The target is a pentatricopeptide repeat-containing protein from Sesamum, possibly one domain of it: MINQGLRPDVVTYNNLISGLCKMQRIQEAYNLFEKLESEGVRPDTITYNILIGYYCKAGLFEQAYALLDRGVASGLTPNTVTWHILVTNLLKRVTRRVEYRSDLN

The starting binder is a nanobody: EVQLVESGGGQVETGGSLRLSCQASGSTFSSYHMAWFRQRPGKEREFVATIFKNGGSTTYGSSVKGRFTISRDNAKSTVYLQMNSLKPEDTAVYYCYALGPRSNSWGQGTQVTVSS

The two are predicted to dock like this:
């Protein structure tokens, strides 16, 4: 008789991680991501896109790079959404430099 | 930190081929994920292809998959885009992009023009 049936799946974890990210609870979202793997649930491209997007919005680009690299090393192929997230934040970096100069006017 | 220079653009007829190159300098190339983007006339810059560090995974935009091939040569600090079966809608400025652990860079772009 098996009674381990209520373990969360990747969809459940993705929803929880997304909710924590929306509440700006970075440490808890990342801890939950680490817990997911330790419990034998395989992160998917959605898992990584949620975290990469949150880190990029928070300006934590080194951490976003590390997540991208980790996902690729685990055999996941980032998709067009992943690259849109990264490129959008690169454009914001260029815009911030222009904004600093515009502030002098 | 990393400086990127694209080359290999030019004019070609529909159905033709071109090979773009992007030479990197100024940093350790092997730690960078490399990508090609393009900007078609009147459009925003769009993703074309990526090759992750160590020559591993590749990903392609849906409009170029099966026709374009990205590759890299870490010894030459170079990334390539082989473009086959070119169409007029492939006309664009093509940009090389490098994403590293602490920095990112765009090249200045190279024009590709595909005539009918």
């Amino acid at each position: 008789m098996i009674n381990q049936g209520l373990r969360p799946d990747v969809v459940t974890y993705n929803n929880l991680i997304s909710g924590l990210c929306k509440m700006q609870r970075i440490q808890e979202a990342y801890n939950l991501f680490e817990k997911l793997e330790s419990e034998g649930v395989r992160p998917d491209t959605i898992t990584y896109n949620i975290l990469i997007g949150y880190y990029c919005k928070a300006g934590l680009f080194e951490q976003a790079y590390a997540l991208l690299d980790r996902g690729v090393a685990s055999g996941l192929t980032p998709n067009t959404v992943t690259w849109h997230i990264l490129v959008t934040n690169l454009l914001k970096r260029v815009t911030r430099r222009v904004e600093y100069r515009s502030d002098l006017n | 930190e990393v400086q990127l220079v694209e080359s290999g653009g030019g004019q070609v007829e529909t159905g033709g081929s071109l090979r773009l190159s992007c030479q990197a300098s100024g940093s350790t190339f092997s730690s960078y994920h490399m990508a090609w983007f393009r900007q078609r006339p009147g459009k925003e810059r769009e993703f074309v292809a990526t090759i992750f560090k160590n020559g591993g995974s590749t990903t392609y935009g849906s409009s170029v998959k099966g026709r374009f091939t990205i590759s890299r040569d870490n010894a030459k600090s170079t990334v390539y885009l082989q473009m086959n079966s070119l169409k007029p809608e492939d006309t664009a400025v093509y940009y090389c992009y490098a994403l590293g652990p602490r920095s990112n860079s765009w090249g200045q772009g190279t024009q590709v023009t595909v005539s009918s």

Both chains are numbered sequentially, with no antibody numbering scheme. All structures and binding effects described here come from computation, and none has been measured.

The site is mostly helical. The target's Trp83, Leu86, Val87 and Leu90 form a hydrophobic patch that meets the nanobody's framework and CDR3, while its Tyr65, Leu68, Val72 and loop residue Pro78 lie against CDR1 and CDR2. Two acidic target residues, Glu62 and Asp69, face the binder's Arg102 and Lys53. Each step below mutates the parent sequence, the best design up to that point.

## Step 1: Gly100

Leucine in place of the binder's Gly100, in CDR3, is predicted to be damaging. The glycine only grazes the target's Tyr65. The mutant yields no reliable bound structure, so its contacts cannot explain the loss, and the parent sequence is kept.

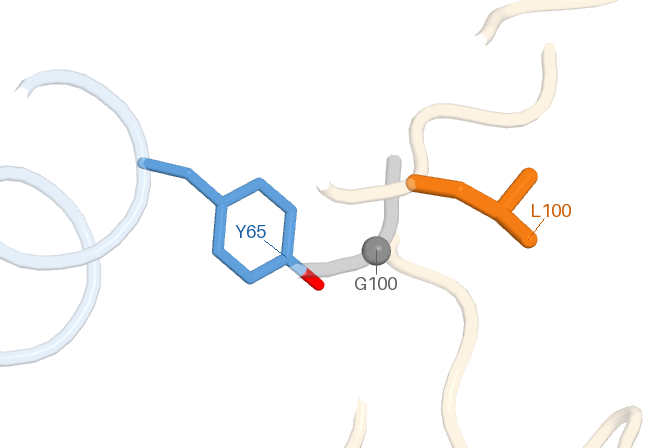
Leucine in place of Gly100 near Tyr65, with the old side chain in gray, the new one in orange and target residues in blue. Only one of the repeated predictions is pictured each time, with dashes for its possible hydrogen bonds; the text goes by what most predictions agree on, which may be fewer bonds.

## Step 2: Thr50 and Lys53

With glycine in place of Thr50 and arginine in place of Lys53, both in CDR2, predicted affinity is higher. Arg53 preserves the salt bridge to the target's Asp69. Gly50 gives up most of the threonine's contact with the target's Trp83, and the binder's His33 and Thr59 now pack against that ring while Phe37 leaves it. Removing a side chain may let the indole settle differently, but neither mutation can be credited alone. Both enter the parent sequence.

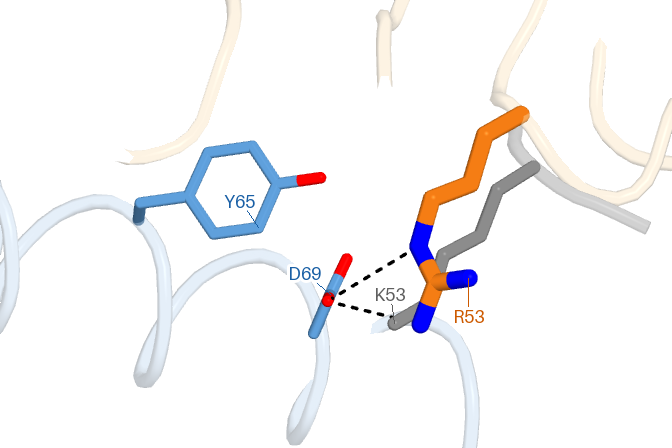
Arginine in place of Lys53, with the target's Tyr65 and Asp69.

## Step 3: Gly100 and Pro101

Phenylalanine in place of Gly100, together with tyrosine in place of Pro101, gives a nanobody predicted to bind more weakly. In the parent sequence, the proline rests against the target's Tyr65. No dependable pose emerges for the mutant, leaving the role of each new ring unclear. Neither mutation is kept.

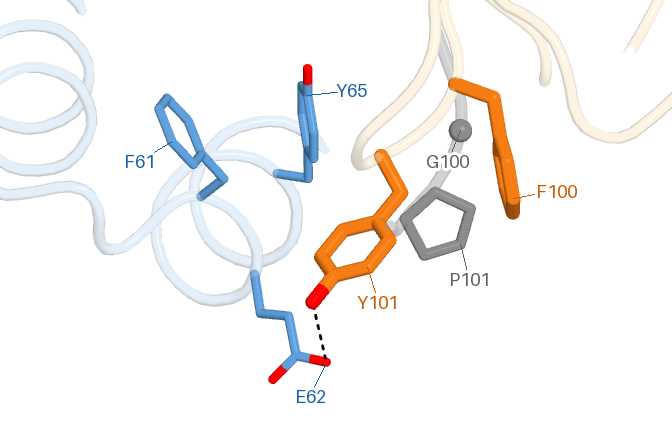
Phenylalanine and tyrosine in place of Gly100 and Pro101, with the target's Phe61, Glu62 and Tyr65.

## Step 4: Arg53

Leucine in place of Arg53 lowers predicted affinity. The salt bridge to the target's Asp69 disappears, and the leucine offers only a glancing contact with Tyr65. A hydrocarbon side chain cannot pair with a carboxylate, which probably accounts for the loss. Arginine stays.

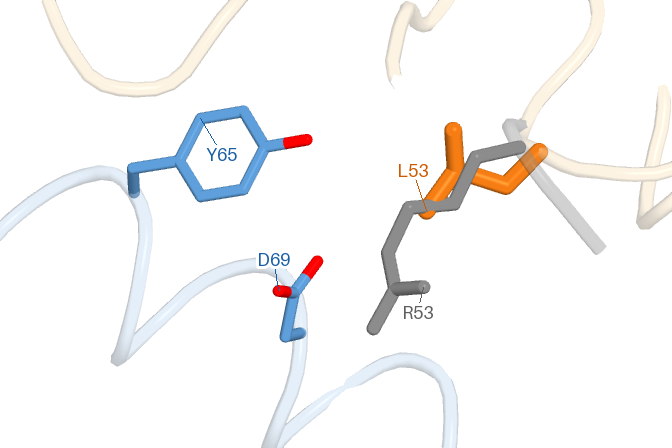
Leucine in place of Arg53, with the target's Tyr65 and Asp69.

## Step 5: Phe52

Methionine in place of Phe52, in CDR2, is predicted to be advantageous. The phenylalanine packs against the target's Leu68, Val72, Pro78 and Trp83, and the methionine retains all but Leu68. A flexible hydrophobic chain may fit among these residues more easily than a rigid ring, even though it reaches less of the surface. Met52 joins the parent sequence.

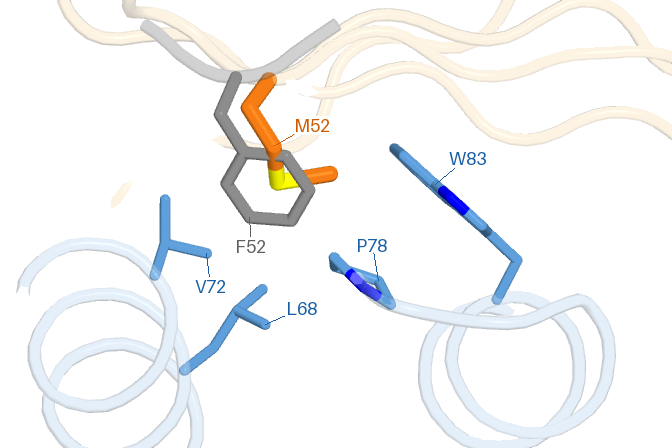
Methionine in place of Phe52, among the target's Leu68, Val72, Pro78 and Trp83.

## Step 6: Ser57

With tyrosine in place of Ser57, also in CDR2, the binder is predicted to bind more weakly. The serine lightly brushes the target's Leu76, Thr77 and Pro78, whereas the tyrosine packs against Val72. The added contact does not explain the decline, though the ring may be too bulky beside this target loop. Serine is retained.

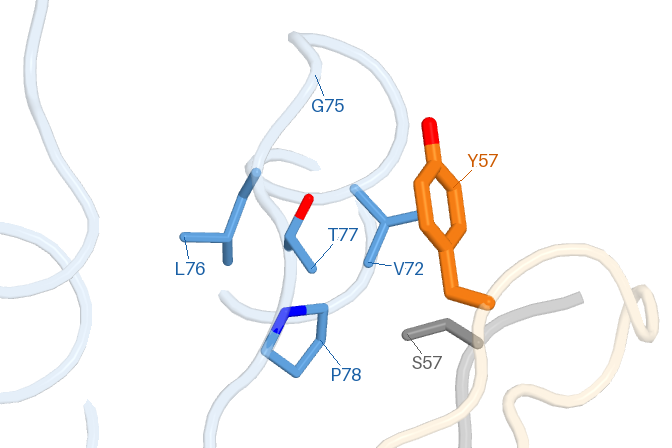
Tyrosine in place of Ser57, beside the target's Val72 and Gly75 through Pro78.

## Step 7: Leu99

Asparagine in place of Leu99, in CDR3, yields a design predicted to bind more tightly. Both side chains pack against the target's Leu86. Asparagine is somewhat smaller and much more polar, but no new hydrogen bond appears, so the contacts leave the gain unexplained. The mutation is carried forward.

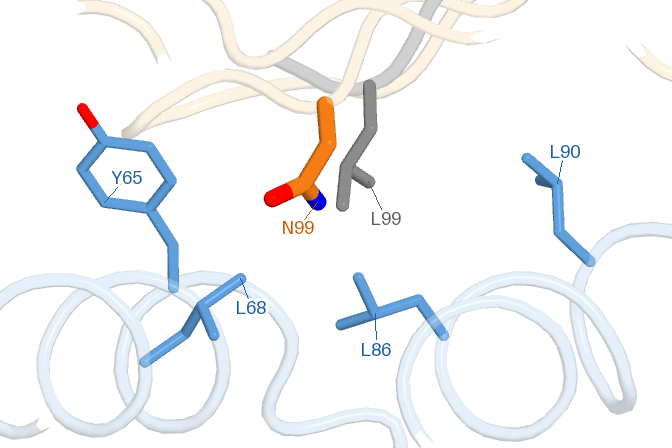
Asparagine in place of Leu99, with the target's Tyr65, Leu68, Leu86 and Leu90.

## Step 8: Pro101

Histidine in place of Pro101 is predicted to be severely damaging. The histidine keeps the contact with the target's Tyr65 and adds one with Glu62, but the binder's Asn99 loses its packing against Leu86. Proline restricts backbone rotation, so it may hold CDR3 in a shape that suits the site. The parent sequence is unchanged.

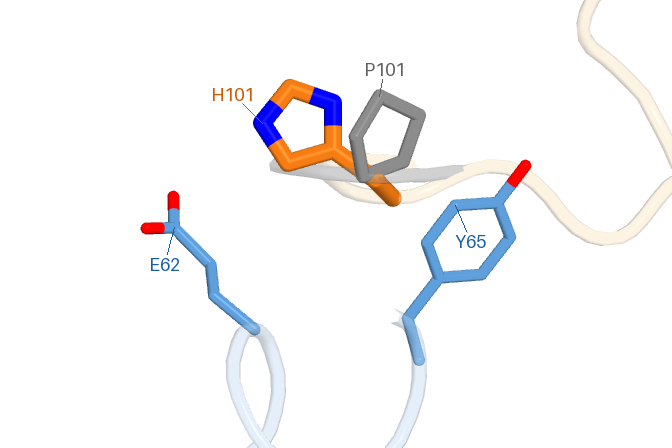
Histidine in place of Pro101, with the target's Glu62 and Tyr65.

## Step 9: Gly100

With phenylalanine in place of Gly100 as the only mutation, predicted affinity is much lower. Like the glycine, the ring scarcely meets the target's Tyr65, and the backbone hydrogen bond between the binder's Ser31 and Tyr65 is lost. The added bulk appears to disturb its surroundings without finding a pocket. The mutation is discarded.

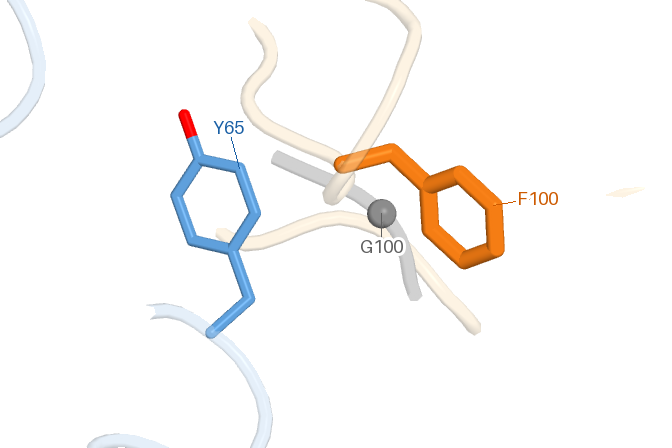
Phenylalanine in place of Gly100, near the target's Tyr65.

## Step 10: Tyr97

Glutamine in place of Tyr97, at the base of CDR3, weakens predicted binding. The tyrosine packs against the target's Trp83 and Val87, but the glutamine reaches only Val87. Elsewhere, the binder's Met52 meets Leu68 and Thr59 forms a hydrogen bond with Trp83. These gains apparently do not make up for the aromatic packing, and tyrosine remains.

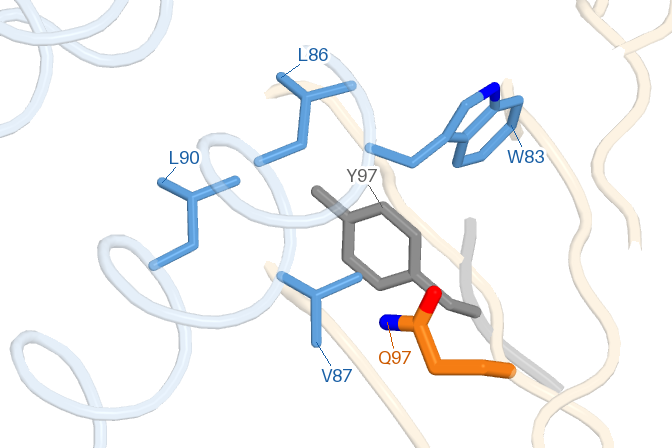
Glutamine in place of Tyr97, with the target's Trp83, Leu86, Val87 and Leu90.

## Step 11: Gly100

Serine in place of Gly100 is predicted to be damaging. The serine makes marginal contact with the target's Tyr65 and Arg93. The binder's Asn99 gains packing and a hydrogen bond with Tyr65, and the Pro101 backbone bonds to Arg93. However, Ser31 loses its bond to Tyr65, and Trp106 leaves the target's Val87. That so small an addition rearranges so much suggests the loop needs a backbone conformation best suited to glycine, which is kept.

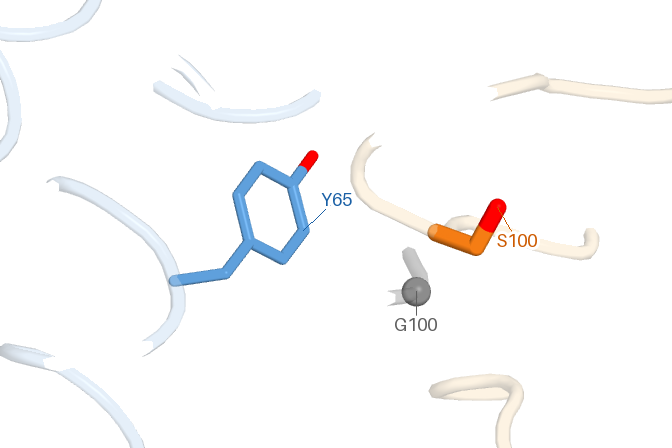
Serine in place of Gly100, near the target's Tyr65.

## Step 12: Gly100 and Arg102

Threonine in place of Gly100, combined with tyrosine in place of Arg102 in the same loop, gives lower predicted affinity. Thr100 makes a backbone hydrogen bond with the target's Tyr65, and Tyr102 trades the salt bridge with Glu62 for packing and a hydrogen bond.

The binder's Asn99 exchanges Leu86 packing for a bond to Tyr65, and Ser31 loses its own bond there. Met52 moves from Val72 to Leu68, and Thr59 bonds to Trp83. The loss cannot be assigned to either mutation from this step, and both are dropped.

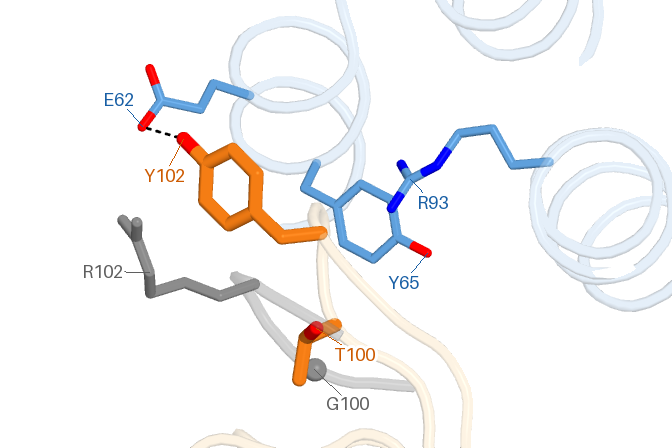
Threonine and tyrosine in place of Gly100 and Arg102, with the old binder laid onto the new pose beside the target's Glu62, Tyr65 and Arg93.

## Step 13: Gly50 and Asn99

With tryptophan in place of both Gly50 and Asn99, the nanobody is predicted to bind far more weakly. Trp50 packs against the target's Trp83 and Leu86. Trp99 touches Ala64, Tyr65, Leu68 and Leu86 and forms a hydrogen bond with the Phe61 backbone.

The whole pose shifts, however. The binder's His33 and Ala35 lose Trp83, Phe47 moves from Thr80 to Val87, and Phe37 reaches Leu91. Together, the large rings seem to push the nanobody out of its seat. The parent sequence stands.

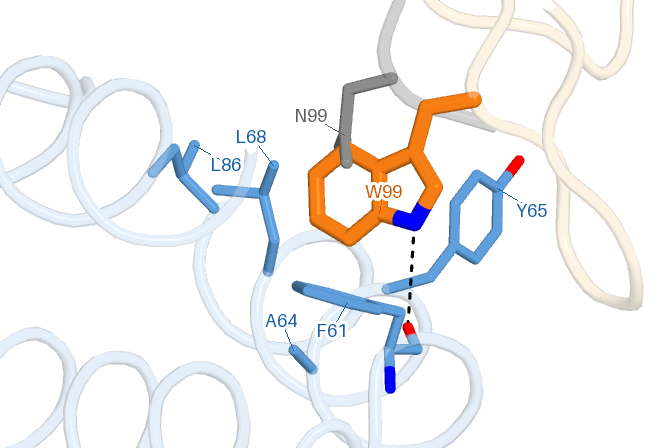
Tryptophan in place of Asn99, with the target's Phe61, Ala64, Tyr65, Leu68 and Leu86.

## Step 14: Arg53

Glutamine in place of Arg53 leaves predicted affinity lower. A neutral hydrogen bond replaces the salt bridge to the target's Asp69. The binder's Phe47 gains a backbone hydrogen bond with His84, and Tyr97 reaches Leu90, without offsetting the change. Taken with the leucine result, this suggests that the positive charge matters. Arg53 is retained.

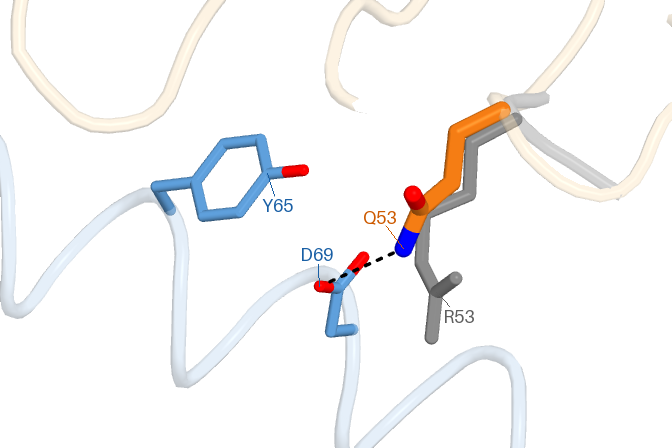
Glutamine in place of Arg53, with the target's Tyr65 and Asp69.

## Step 15: Gly100

Arginine in place of Gly100 is predicted to be highly damaging. It finds no acidic partner and merely skims the target's Tyr65 and Leu90. The binder's Met52, Thr59 and Asn99 gain the same contacts as in step 12, while the Ser31 bond to Tyr65, Asn99 packing on Leu86 and Trp106 packing on Val87 are lost. A side chain here again seems to unsettle the interface, and glycine stays.

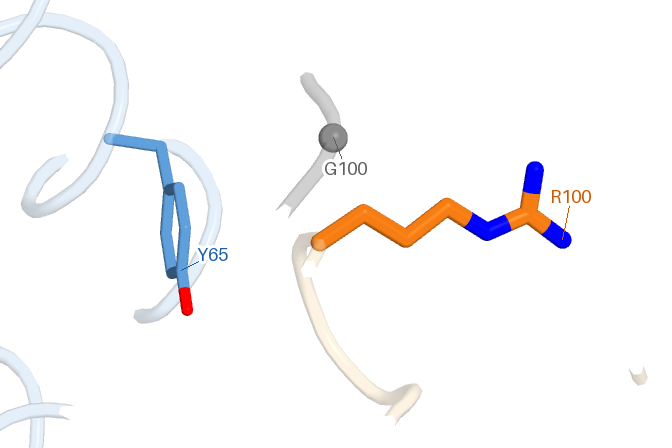
Arginine in place of Gly100, near the target's Tyr65.

## Step 16: Gly100

Threonine in place of Gly100, on its own, sharply lowers predicted affinity. It makes little contact with the target's Tyr65 and Leu90, and the pose shifts. The binder's Met52 trades Val72 for Leu68, and Thr59 packs against Pro78 and bonds to Trp83. The milder loss in step 12 suggests that Tyr102 partly compensates for this threonine. The mutation is not adopted.

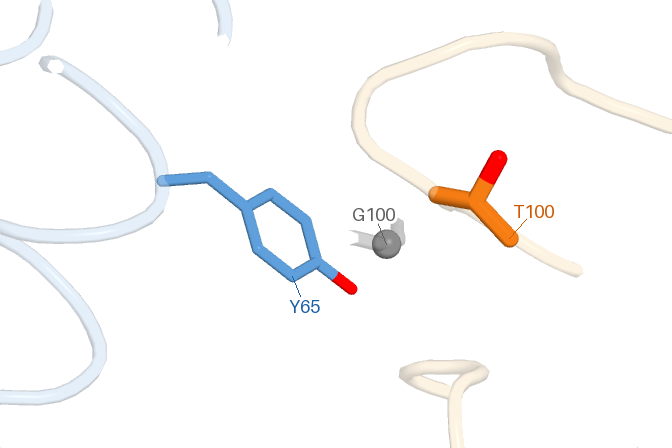
Threonine in place of Gly100, near the target's Tyr65.

## The resulting design

The best design carries Gly50, Met52, Arg53 and Asn99: EVQLVESGGGQVETGGSLRLSCQASGSTFSSYHMAWFRQRPGKEREFVAGIMRNGGSTTYGSSVKGRFTISRDNAKSTVYLQMNSLKPEDTAVYYCYANGPRSNSWGQGTQVTVSS

It is predicted to bind much more tightly than the starting nanobody, with moderate confidence in the modelled interface.

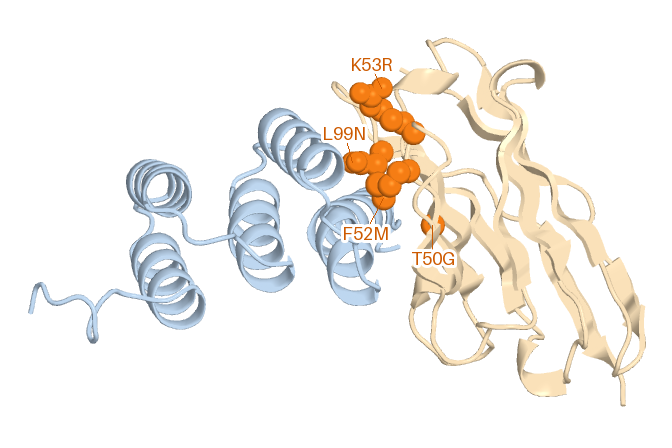
The whole final complex, with the target in pale blue, the binder in pale orange and side chains that differ from the start as orange spheres.

## What the target asks of a binder

The predictions favor close packing around the target's Trp83, supplied by the binder's His33, Ala35, Phe37, Phe47, Met52, Thr59 and Tyr97, with Trp106 covering the nearby Val87, Leu90 and Leu91. They prefer an aromatic ring to glutamine at binder position 97, flexible methionine to phenylalanine at 52, and asparagine to leucine at 99. Glycine at 50 is supported only in combination with Arg53.

Opposite the target's Asp69, the predictions favor a positive charge at position 53. Arg102 forms a second salt bridge with Glu62, although it is never varied alone. Near the target's Tyr65, they favor Gly100 and Pro101, probably for the shape these give CDR3.

The changes to avoid, by these predictions, are adding a side chain at 100, replacing Pro101, neutralizing position 53, and introducing large rings at 57 or at 50 and 99 together. On this surface, extra contacts often accompany weaker predicted binding.